User: What surface does this antibody Fv cover on pyridoxamine 5'-phosphate oxidase from Prauserella marina?

Target: MEQVDDRTALRLLSSVAYGRLAYSRHALPTIRPVNHLLDNGNILVYSRIDDGLDGAAGQIVAYEADSIGTAGELDWNVVVTGKAQLVGDDLAAAWFTKLLGIGAGPEPGTVLRISAELVAGYALPGEPG

Starting binder: VH: DVQLQESGPSLVKPSQTLSLTCSVTGDFGISTVRSWIRKFPGNRLEYMGYVLYKLKNDYNPSLKSRISITRDTSKNQYYLDLNSVTTEDTATYYCANIFLSYWGQGTLVTVSA VL: DIVLTQSPATLSVTPGNSVSLSCRASQSIKRSLHWYQQKSHESPRLLIKFAKKLDSGIPSRFSGSGSGTDFTLSINSVETEDFGMYFCQQAYDVHLTFGGGTKLEIK

Predicted structure:
Amino acid sequence: MEQVDDRTALRLLSSVAYGRLAYSRHALPTIRPVNHLLDNGNILVYSRIDDGLDGAAGQIVAYEADSIGTAGELDWNVVVTGKAQLVGDDLAAAWFTKLLGIGAGPEPGTVLRISAELVAGYALPGEPG
Amino acid sequence: DVQLQESGPSLVKPSQTLSLTCSVTGDFGISTVRSWIRKFPGNRLEYMGYVLYKLKNDYNPSLKSRISITRDTSKNQYYLDLNSVTTEDTATYYCANIFLSYWGQGTLVTVSA
Amino acid sequence: DIVLTQSPATLSVTPGNSVSLSCRASQSIKRSLHWYQQKSHESPRLLIKFAKKLDSGIPSRFSGSGSGTDFTLSINSVETEDFGMYFCQQAYDVHLTFGGGTKLEIK
């Protein structure tokens, strides 16, 4: 695999609907699968699981997505590192779930924004997004 | 910084297809969702719809039979096609982000014979 | 469709005075109401999101209030750069709709 530039990495990230958010909880590393959307290079992530995802707000987090779920092979992967901020309104979560078409759960979800401060992407040569 | 720029013909004849492009300039302005809005003479705004990468497009019901909003991820471009236009489709057309917090400059399209 | 009715259609004001603009929704939209300003020859500018949250960089003389069906945009001590069109927009449904606008003009 070859390293790709940040623009290509973010394009690949935008081609899938979910990834894995890594953050610290009680001084321990934690990983949560979440849905995402990109908005002008910022990553919006959503989870309806109430397991302390809002505790990632204010942290520097890592966010990973890859081709495995769509291709069955590791043709590309992207890791984004940046500050997570709570979007903060449960109505924003409802709007997000309507856009994704994933339906509302019994509890409002959590939406975080991750600034793409460091981007590391790798892909097979000629990999489309 | 991210900027949005609409482009396409300024004049379209009735019954033809209006085709517009939203281009993203600046750094990494990649978005999963892009919206189209138009402003008619007389200052009425109408949300036309959005494209979401592989999940779905969703369109204003009044335009549903005539509109197509698509994306080319490799070019970071977003497209609006409006079929069978009439003079009532004369408007300034804008693209915007998911929250409608960043709008393009707008492009005036006049539909006349 | 969710209809948004703005009033008045035109509001004339002397700079330095305060004004309030109304937006009424045809059904409850909770707090999913946004306000935009559009000056002549410019694109719309987001002012207020979710009824009362100022967007980044918006002067504090702007404020929003309301929930359900009745919403208000207030401008404390109108400045000359504030004249133009103001639109409300609902984001309760993915079929977004806008109000008809209020023109704020110099008296």
């Amino acid at each position: 695999m070859e390293q790709v530039d940040d623009r290509t990495a973010l394009r690949l990230l935008s081609s899938v609907a979910y990834g894995r958010l890594a953050y610290s909880r009680h001084a321990l590393p934690t990983i949560r699968p979440v849905n995402h959307l990109l908005d002008n290079g910022n990553i919006l992530v959503y989870s309806r699981i109430d397991d302390g995802l809002d505790g990632a707000a204010g942290q520097i987090v890592a966010y990973e997505a890859d081709s495995i779920g769509t291709a069955g092979e590791l043709d590309w992967n992207v890791v984004v590192t940046g500050k997570a901020q709570l979007v903060g309104d449960d109505l924003a979560a409802a709007w997000f779930t309507k856009l994704l078409g994933i339906g509302a759960g019994p509890e409002p979800g959590t939406v975080l924004r991750i600034s793409a401060e460091l981007v590391a992407g790798y892909a097979l040569p000629g990999e489309p997004g | 910084d991210v900027q949005l720029q609409e482009s396409g013909p300024s004049l379209v004849k009735p019954s033809q297809t209006l085709s517009l492009t939203c281009s993203v300039t600046g750094d990494f302005g990649i978005s999963t969702v892009r919206s189209w809005i138009r402003k008619f003479p007389g200052n009425r705004l109408e949300y036309m719809g959005y494209v979401l990468y592989k999940l779905k497009n969703d369109y204003n019901p009044s335009l549903k039979s005539r509109i197509s909003i698509t994306r080319d991820t490799s070019k970071n471009q977003y497209y609006l096609d409006l079929n069978s236009v009439t003079t009532e489709d004369t408007a300034t057309y804008y693209c915007a982000n998911i929250f409608l917090s960043y709008w393009g400059q707008g492009t005036l399209v006049t539909v006349s014979a | 469709d969710i209809v948004l009715t703005q009033s008045p259609a035109t509001l004339s004001v002397t700079p330095g005075n305060s004004v309030s603009l109304s937006c009424r929704a045809s059904q409850s939209i909770k707090r999913s109401l946004h306000w935009y300003q559009q000056k002549s020859h410019e694109s719309p500018r987001l002012l207020i999101k979710f009824a009362k949250k100022l967007d980044s960089g918006i002067p504090s003389r702007f404020s929003g209030s309301g929930s359900g069906t009745d919403f208000t945009l207030s401008i404390n001590s109108v400045e000359t750069e504030d004249f133009g069109m103001y639109f409300c927009q609902q984001a309760y449904d993915v079929h977004l709709t806008f109000g008809g606008g209020t023109k704020l003009e110099i008296k």

Reply: It covers two helical regions and the neighboring strands and loops. The complexes are models, so all contacts and binding outcomes are predicted rather than measured. Numbering is sequential along each chain. Binder residues are marked heavy-chain or light-chain; unmarked ones belong to the target. Each variant is compared with the template, the best design so far.

User: Heavy-chain Leu52 contacts Leu100, light-chain Tyr92 hydrogen-bonds to Lys98, and light-chain Asp93 grazes Trp95 and Lys98. How would binding shift with heavy-chain L52F plus light-chain Y92E and D93T?

Reply: It would probably strengthen, making this the template. The phenylalanine rests against Leu99, the glutamate makes no lasting contact, and the threonine's backbone bonds to Lys98. An aromatic ring may suit the leucine patch, but no substitution is isolated.

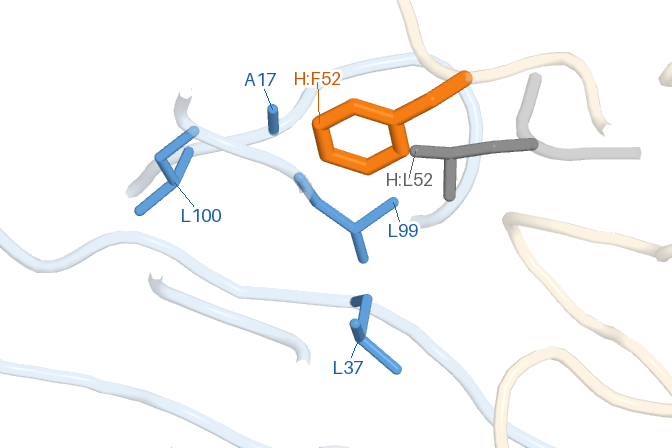
Heavy-chain L52F near Leu99 and Leu100, with the old side chain gray, the new one orange and target residues blue. Dashes in these pictures mark polar contacts in a single prediction; the text counts only contacts that most of the models share.

User: Heavy-chain Ile30 lies against Arg7, Leu10, Arg11 and Leu38, and light-chain Phe50 against Asp90 and Leu91. Do heavy-chain I30S and light-chain F50L improve or worsen binding?

Reply: They worsen predicted binding sharply. The leucine keeps both partners. The serine retains backbone bonds to Asn40 and Gly41 but packs against Arg11 alone, so lost hydrophobic contact is a plausible cause.

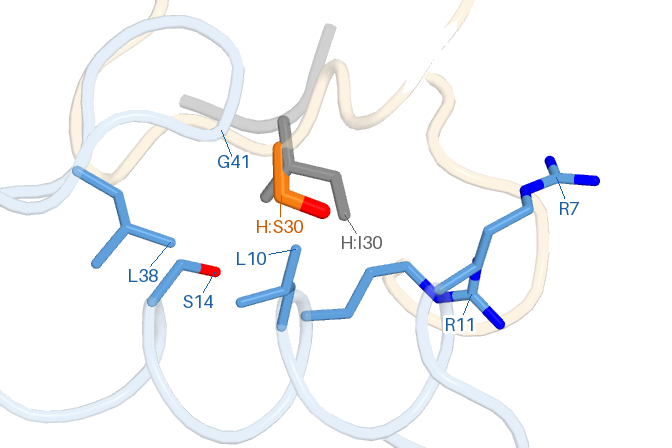
Heavy-chain I30S among Arg7, Leu10, Arg11 and Leu38.

User: Heavy-chain Phe99 touches Asp39, Leu44, Leu91, Ala92 and Trp95, and light-chain Leu96 touches Trp95. Will the variant with heavy-chain F99L and light-chain L96T bind worse?

Reply: Yes, far worse in the model. The new leucine misses Leu44, and the threonine leaves Trp95. Both smaller side chains probably cover this hydrophobic area less well.

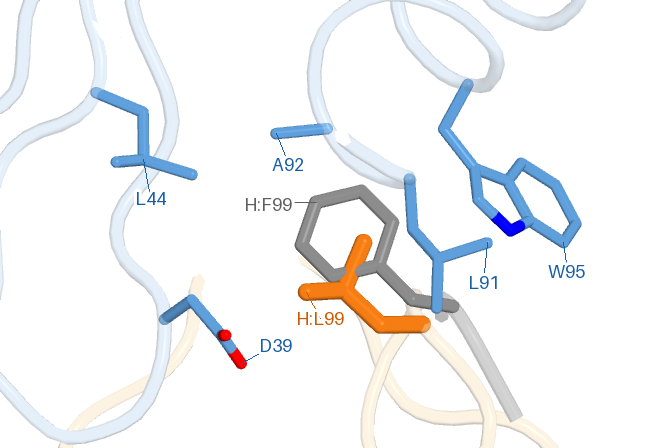
Heavy-chain F99L with Asp39, Leu44 and Trp95.

User: Heavy-chain Ser31 hydrogen-bonds to Asn40's backbone, and light-chain Thr93's backbone to Lys98. Should heavy-chain S31G with light-chain T93N be avoided?

Reply: Yes, predicted binding drops steeply. The glycine only brushes Asp39, and the asparagine only brushes Lys98. Either lost hydrogen bond could be responsible.

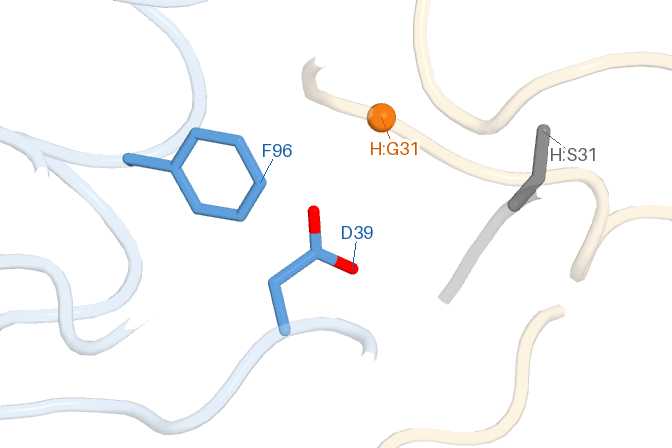
Heavy-chain S31G near Asp39 and Phe96, with the old binder overlaid on the new pose.

User: Heavy-chain Phe52 rests on Leu99, and light-chain Val94's backbone bonds to Lys98. Claim: heavy-chain F52R with light-chain V94H binds about as well as the template. True or false?

Reply: False; computed binding is much weaker. The arginine bonds to Leu99's backbone, while the histidine touches Lys98 without a hydrogen bond. Heavy-chain Tyr53 also loses Val16 and Ala17. A charge may fit poorly beside this nonpolar patch.

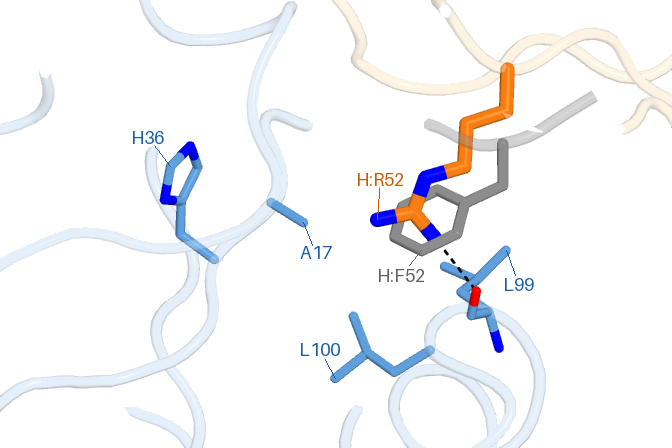
Heavy-chain F52R near Ala17, Leu99 and Leu100.

User: Heavy-chain Phe28 touches Leu10 and bonds to Gly41, heavy-chain Lys56 bonds to the Leu99 and Leu100 backbones, and light-chain Val94 to Lys98. What would heavy-chain F28S and K56Y with light-chain V94L do?

Reply: Binding would likely weaken greatly. The serine grazes Asn40, the tyrosine has no stable partner, and the leucine simply lies against Lys98. All three positions lose hydrogen bonds, which may add up.

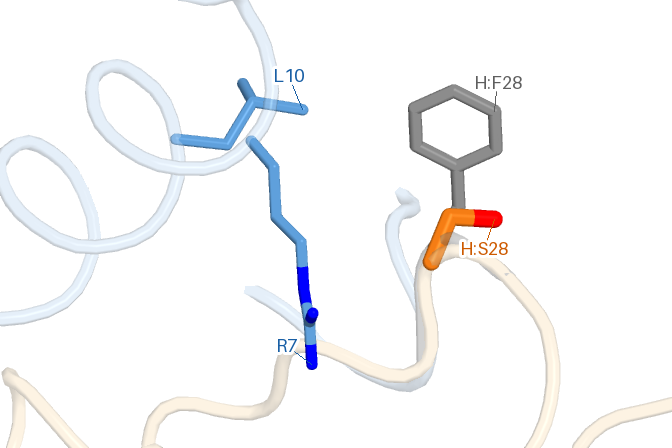
Heavy-chain F28S beside Arg7 and Leu10.

User: Heavy-chain Val33 and heavy-chain Tyr102 skim Leu38 and Asn40, respectively, and light-chain Lys53 forms a salt bridge with Asp90. Do heavy-chain V33A and Y102H with light-chain K53L help or hurt?

Reply: They hurt predicted binding. Both heavy-chain contacts stay marginal, and the leucine hardly reaches Asp89. The missing salt bridge is the likeliest explanation.

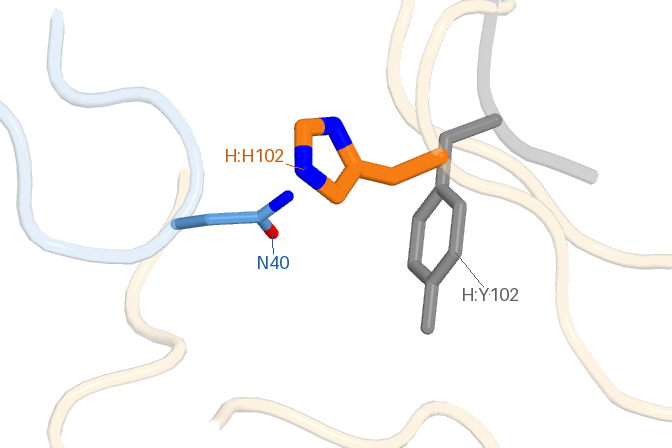
Heavy-chain Y102H beside Asn40.

User: Heavy-chain Ser31 bonds to Asn40's backbone. Is the heavy-chain S31Y variant going to bind worse?

Reply: Yes, it is expected to bind far worse. The tyrosine finds no lasting contact, the binder shifts, and heavy-chain Ile30 loses Leu10, Arg11 and Leu38. The site seems to need a small hydrogen-bonding side chain.

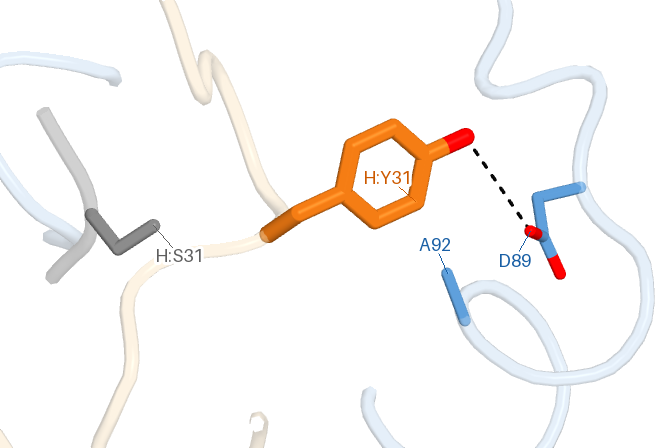
Heavy-chain S31Y with Asp89 and Ala92, the old binder overlaid on the new pose.

User: Heavy-chain Thr32 touches Leu37 and hydrogen-bonds to Leu38's backbone. Should heavy-chain T32S be avoided?

Reply: No, it boosts predicted binding and joins the template. Serine keeps those contacts, and heavy-chain Phe52 gains Ala17 and Leu37, although heavy-chain Lys56 loses its bonds. Removing a methyl group may let the ring settle closer.

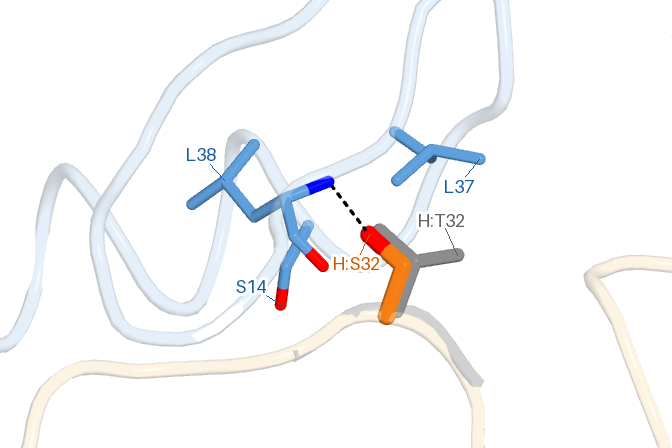
Heavy-chain T32S next to Leu37 and Leu38.

User: Heavy-chain Tyr53 covers Ser15, Val16, Ala17 and Thr70; heavy-chain Ile98 touches Trp95 and Leu99; light-chain Phe50 touches Asp90, Leu91 and Ala94. True or false: heavy-chain Y53F and I98L with light-chain F50I leave binding about equal?

Reply: False; modelled binding is much worse. The new phenylalanine loses Val16 and Thr70, the leucine keeps its partners, and the new isoleucine touches Asp89 and Leu91. The missing hydroxyl or light-chain ring may matter.

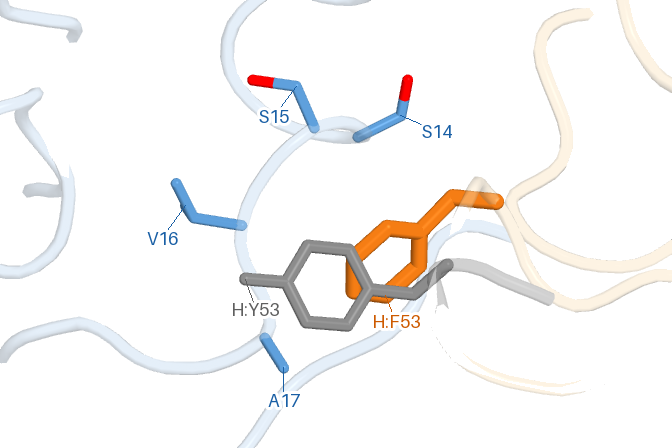
Heavy-chain Y53F near Ser15, Val16 and Ala17, with the old binder overlaid on the new pose.

User: Heavy-chain Ile30 sits by Leu10 and Leu38, heavy-chain Phe52 by Ala17, Leu37 and Leu99, and heavy-chain Phe99 by Leu44 and Trp95. How would heavy-chain I30T, F52S and F99S affect binding?

Reply: It would probably fall steeply. The binder docks differently, with the threonine and heavy-chain Ser99 at Asp89 and heavy-chain Ser52 grazing Asp39. Three hydrophobic anchors turning polar plausibly dislodges it.

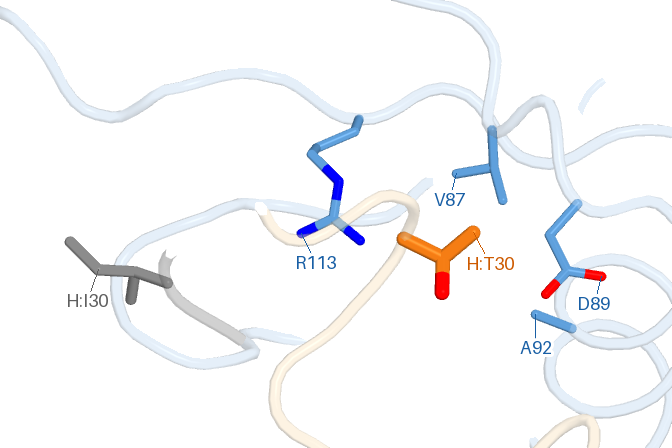
Heavy-chain I30T near Val87 and Asp89, with the old binder overlaid on the new pose.

User: Heavy-chain Ser31 bonds to Asn40, heavy-chain Ser32 bonds to Leu38, and heavy-chain Phe99 reaches Asp39, Leu44 and Trp95. Do heavy-chain S31Y, S32A and F99W improve or worsen binding?

Reply: They worsen it greatly in the prediction. The binder shifts, the tyrosine meets Asp89, the alanine detaches, and the tryptophan trades Asp39 and Leu44 for Phe96. Heavy-chain S31Y did badly alone, so the other two are hard to judge.

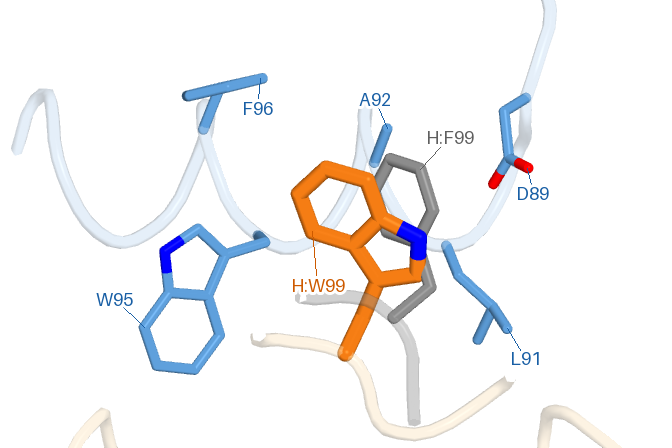
Heavy-chain F99W by Trp95 and Phe96, with the old binder overlaid on the new pose.

User: Heavy-chain Phe28 now only skims Arg7 and Asn40, and light-chain Ala91 skims Lys98. Will heavy-chain F28G with light-chain A91M bind worse?

Reply: No, better by prediction, and this becomes the template. The glycine's backbone bonds to Arg7, and the methionine lies against Ala94 and Trp95. Loop flexibility, added hydrophobic contact or both could explain the gain.

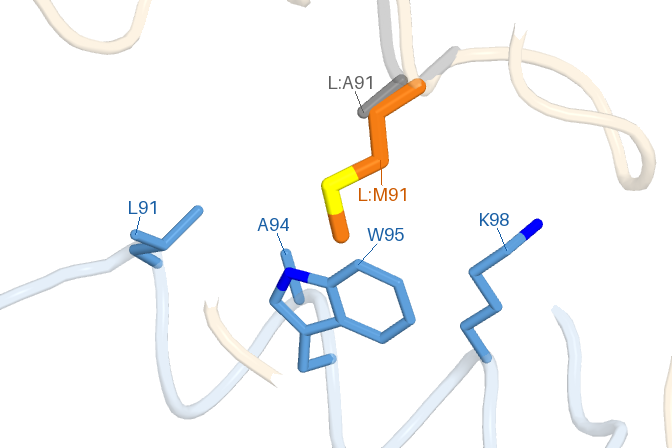
Light-chain A91M beside Ala94, Trp95 and Lys98.

User: Heavy-chain Ile30 still meets Arg7 and Leu38, heavy-chain Phe52 meets Ala17, Leu37 and Leu99, and heavy-chain Phe99 meets Leu44 and Trp95. Should heavy-chain I30T, F52N and F99S be avoided?

Reply: Yes, expected binding drops sharply. The threonine keeps Leu10 and Arg11, the asparagine just grazes Leu99, and the serine touches only Leu91 and Ala92. Smaller polar groups apparently cannot replace the hydrophobic packing.

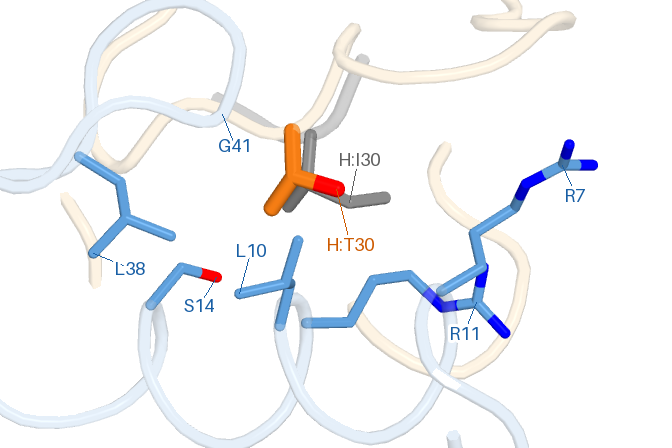
Heavy-chain I30T among Arg7, Leu10, Arg11 and Leu38.

User: Heavy-chain Tyr50 lies against Trp95 and Leu99, and heavy-chain Asp58 brushes Lys98. Claim: heavy-chain Y50P with D58P matches the template's binding. True or false?

Reply: False; predicted binding is far weaker. Heavy-chain Pro50 scarcely reaches Leu99, though heavy-chain Pro58 touches it. The ring's cover of Trp95 is gone, and prolines may distort the backbone.

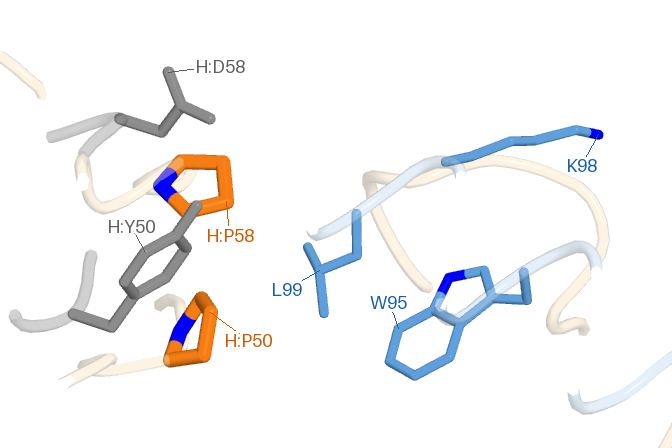
Heavy-chain Y50P and D58P near Trp95, Lys98 and Leu99.

User: Which design comes out best, and what does this target want?

Reply: The best carries heavy-chain F28G, T32S and L52F with light-chain A91M, Y92E and D93T. It is predicted to bind far better than the start, with a confidently modelled interface.

Final binder: VH: DVQLQESGPSLVKPSQTLSLTCSVTGDGGISSVRSWIRKFPGNRLEYMGYVFYKLKNDYNPSLKSRISITRDTSKNQYYLDLNSVTTEDTATYYCANIFLSYWGQGTLVTVSA VL: DIVLTQSPATLSVTPGNSVSLSCRASQSIKRSLHWYQQKSHESPRLLIKFAKKLDSGIPSRFSGSGSGTDFTLSINSVETEDFGMYFCQQMETVHLTFGGGTKLEIK

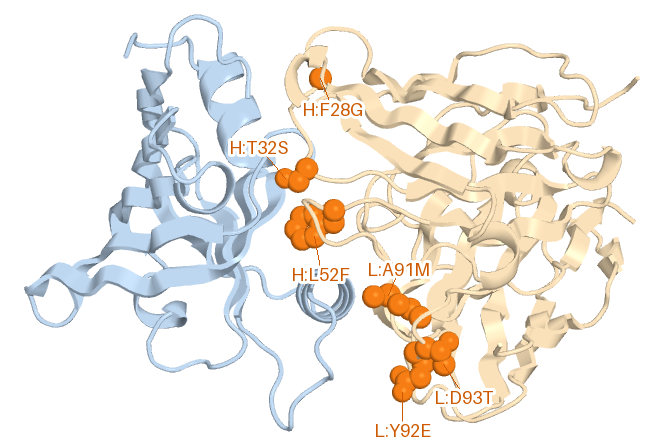
The final complex, target pale blue and binder pale orange, with changed side chains as orange spheres.

The predictions favor hydrophobic anchors: heavy-chain Ile30 at Leu10 and Leu38, heavy-chain Phe52 at Leu37 and Leu99, and heavy-chain Tyr50, heavy-chain Phe99 and light-chain Met91 around Trp95. They favor small hydroxyl side chains at heavy-chain 31 and 32, bonding to the Asn40 and Leu38 backbones. Light-chain backbone bonds to Lys98 and light-chain Lys53's salt bridge with Asp90 also appear worth keeping.

They disfavor bulk at heavy-chain 31, smaller or polar anchors, and the proline pair at heavy-chain 50 and 58. Only the preferences at heavy-chain 31 and 32 rest on single substitutions; the others are inferred from combinations.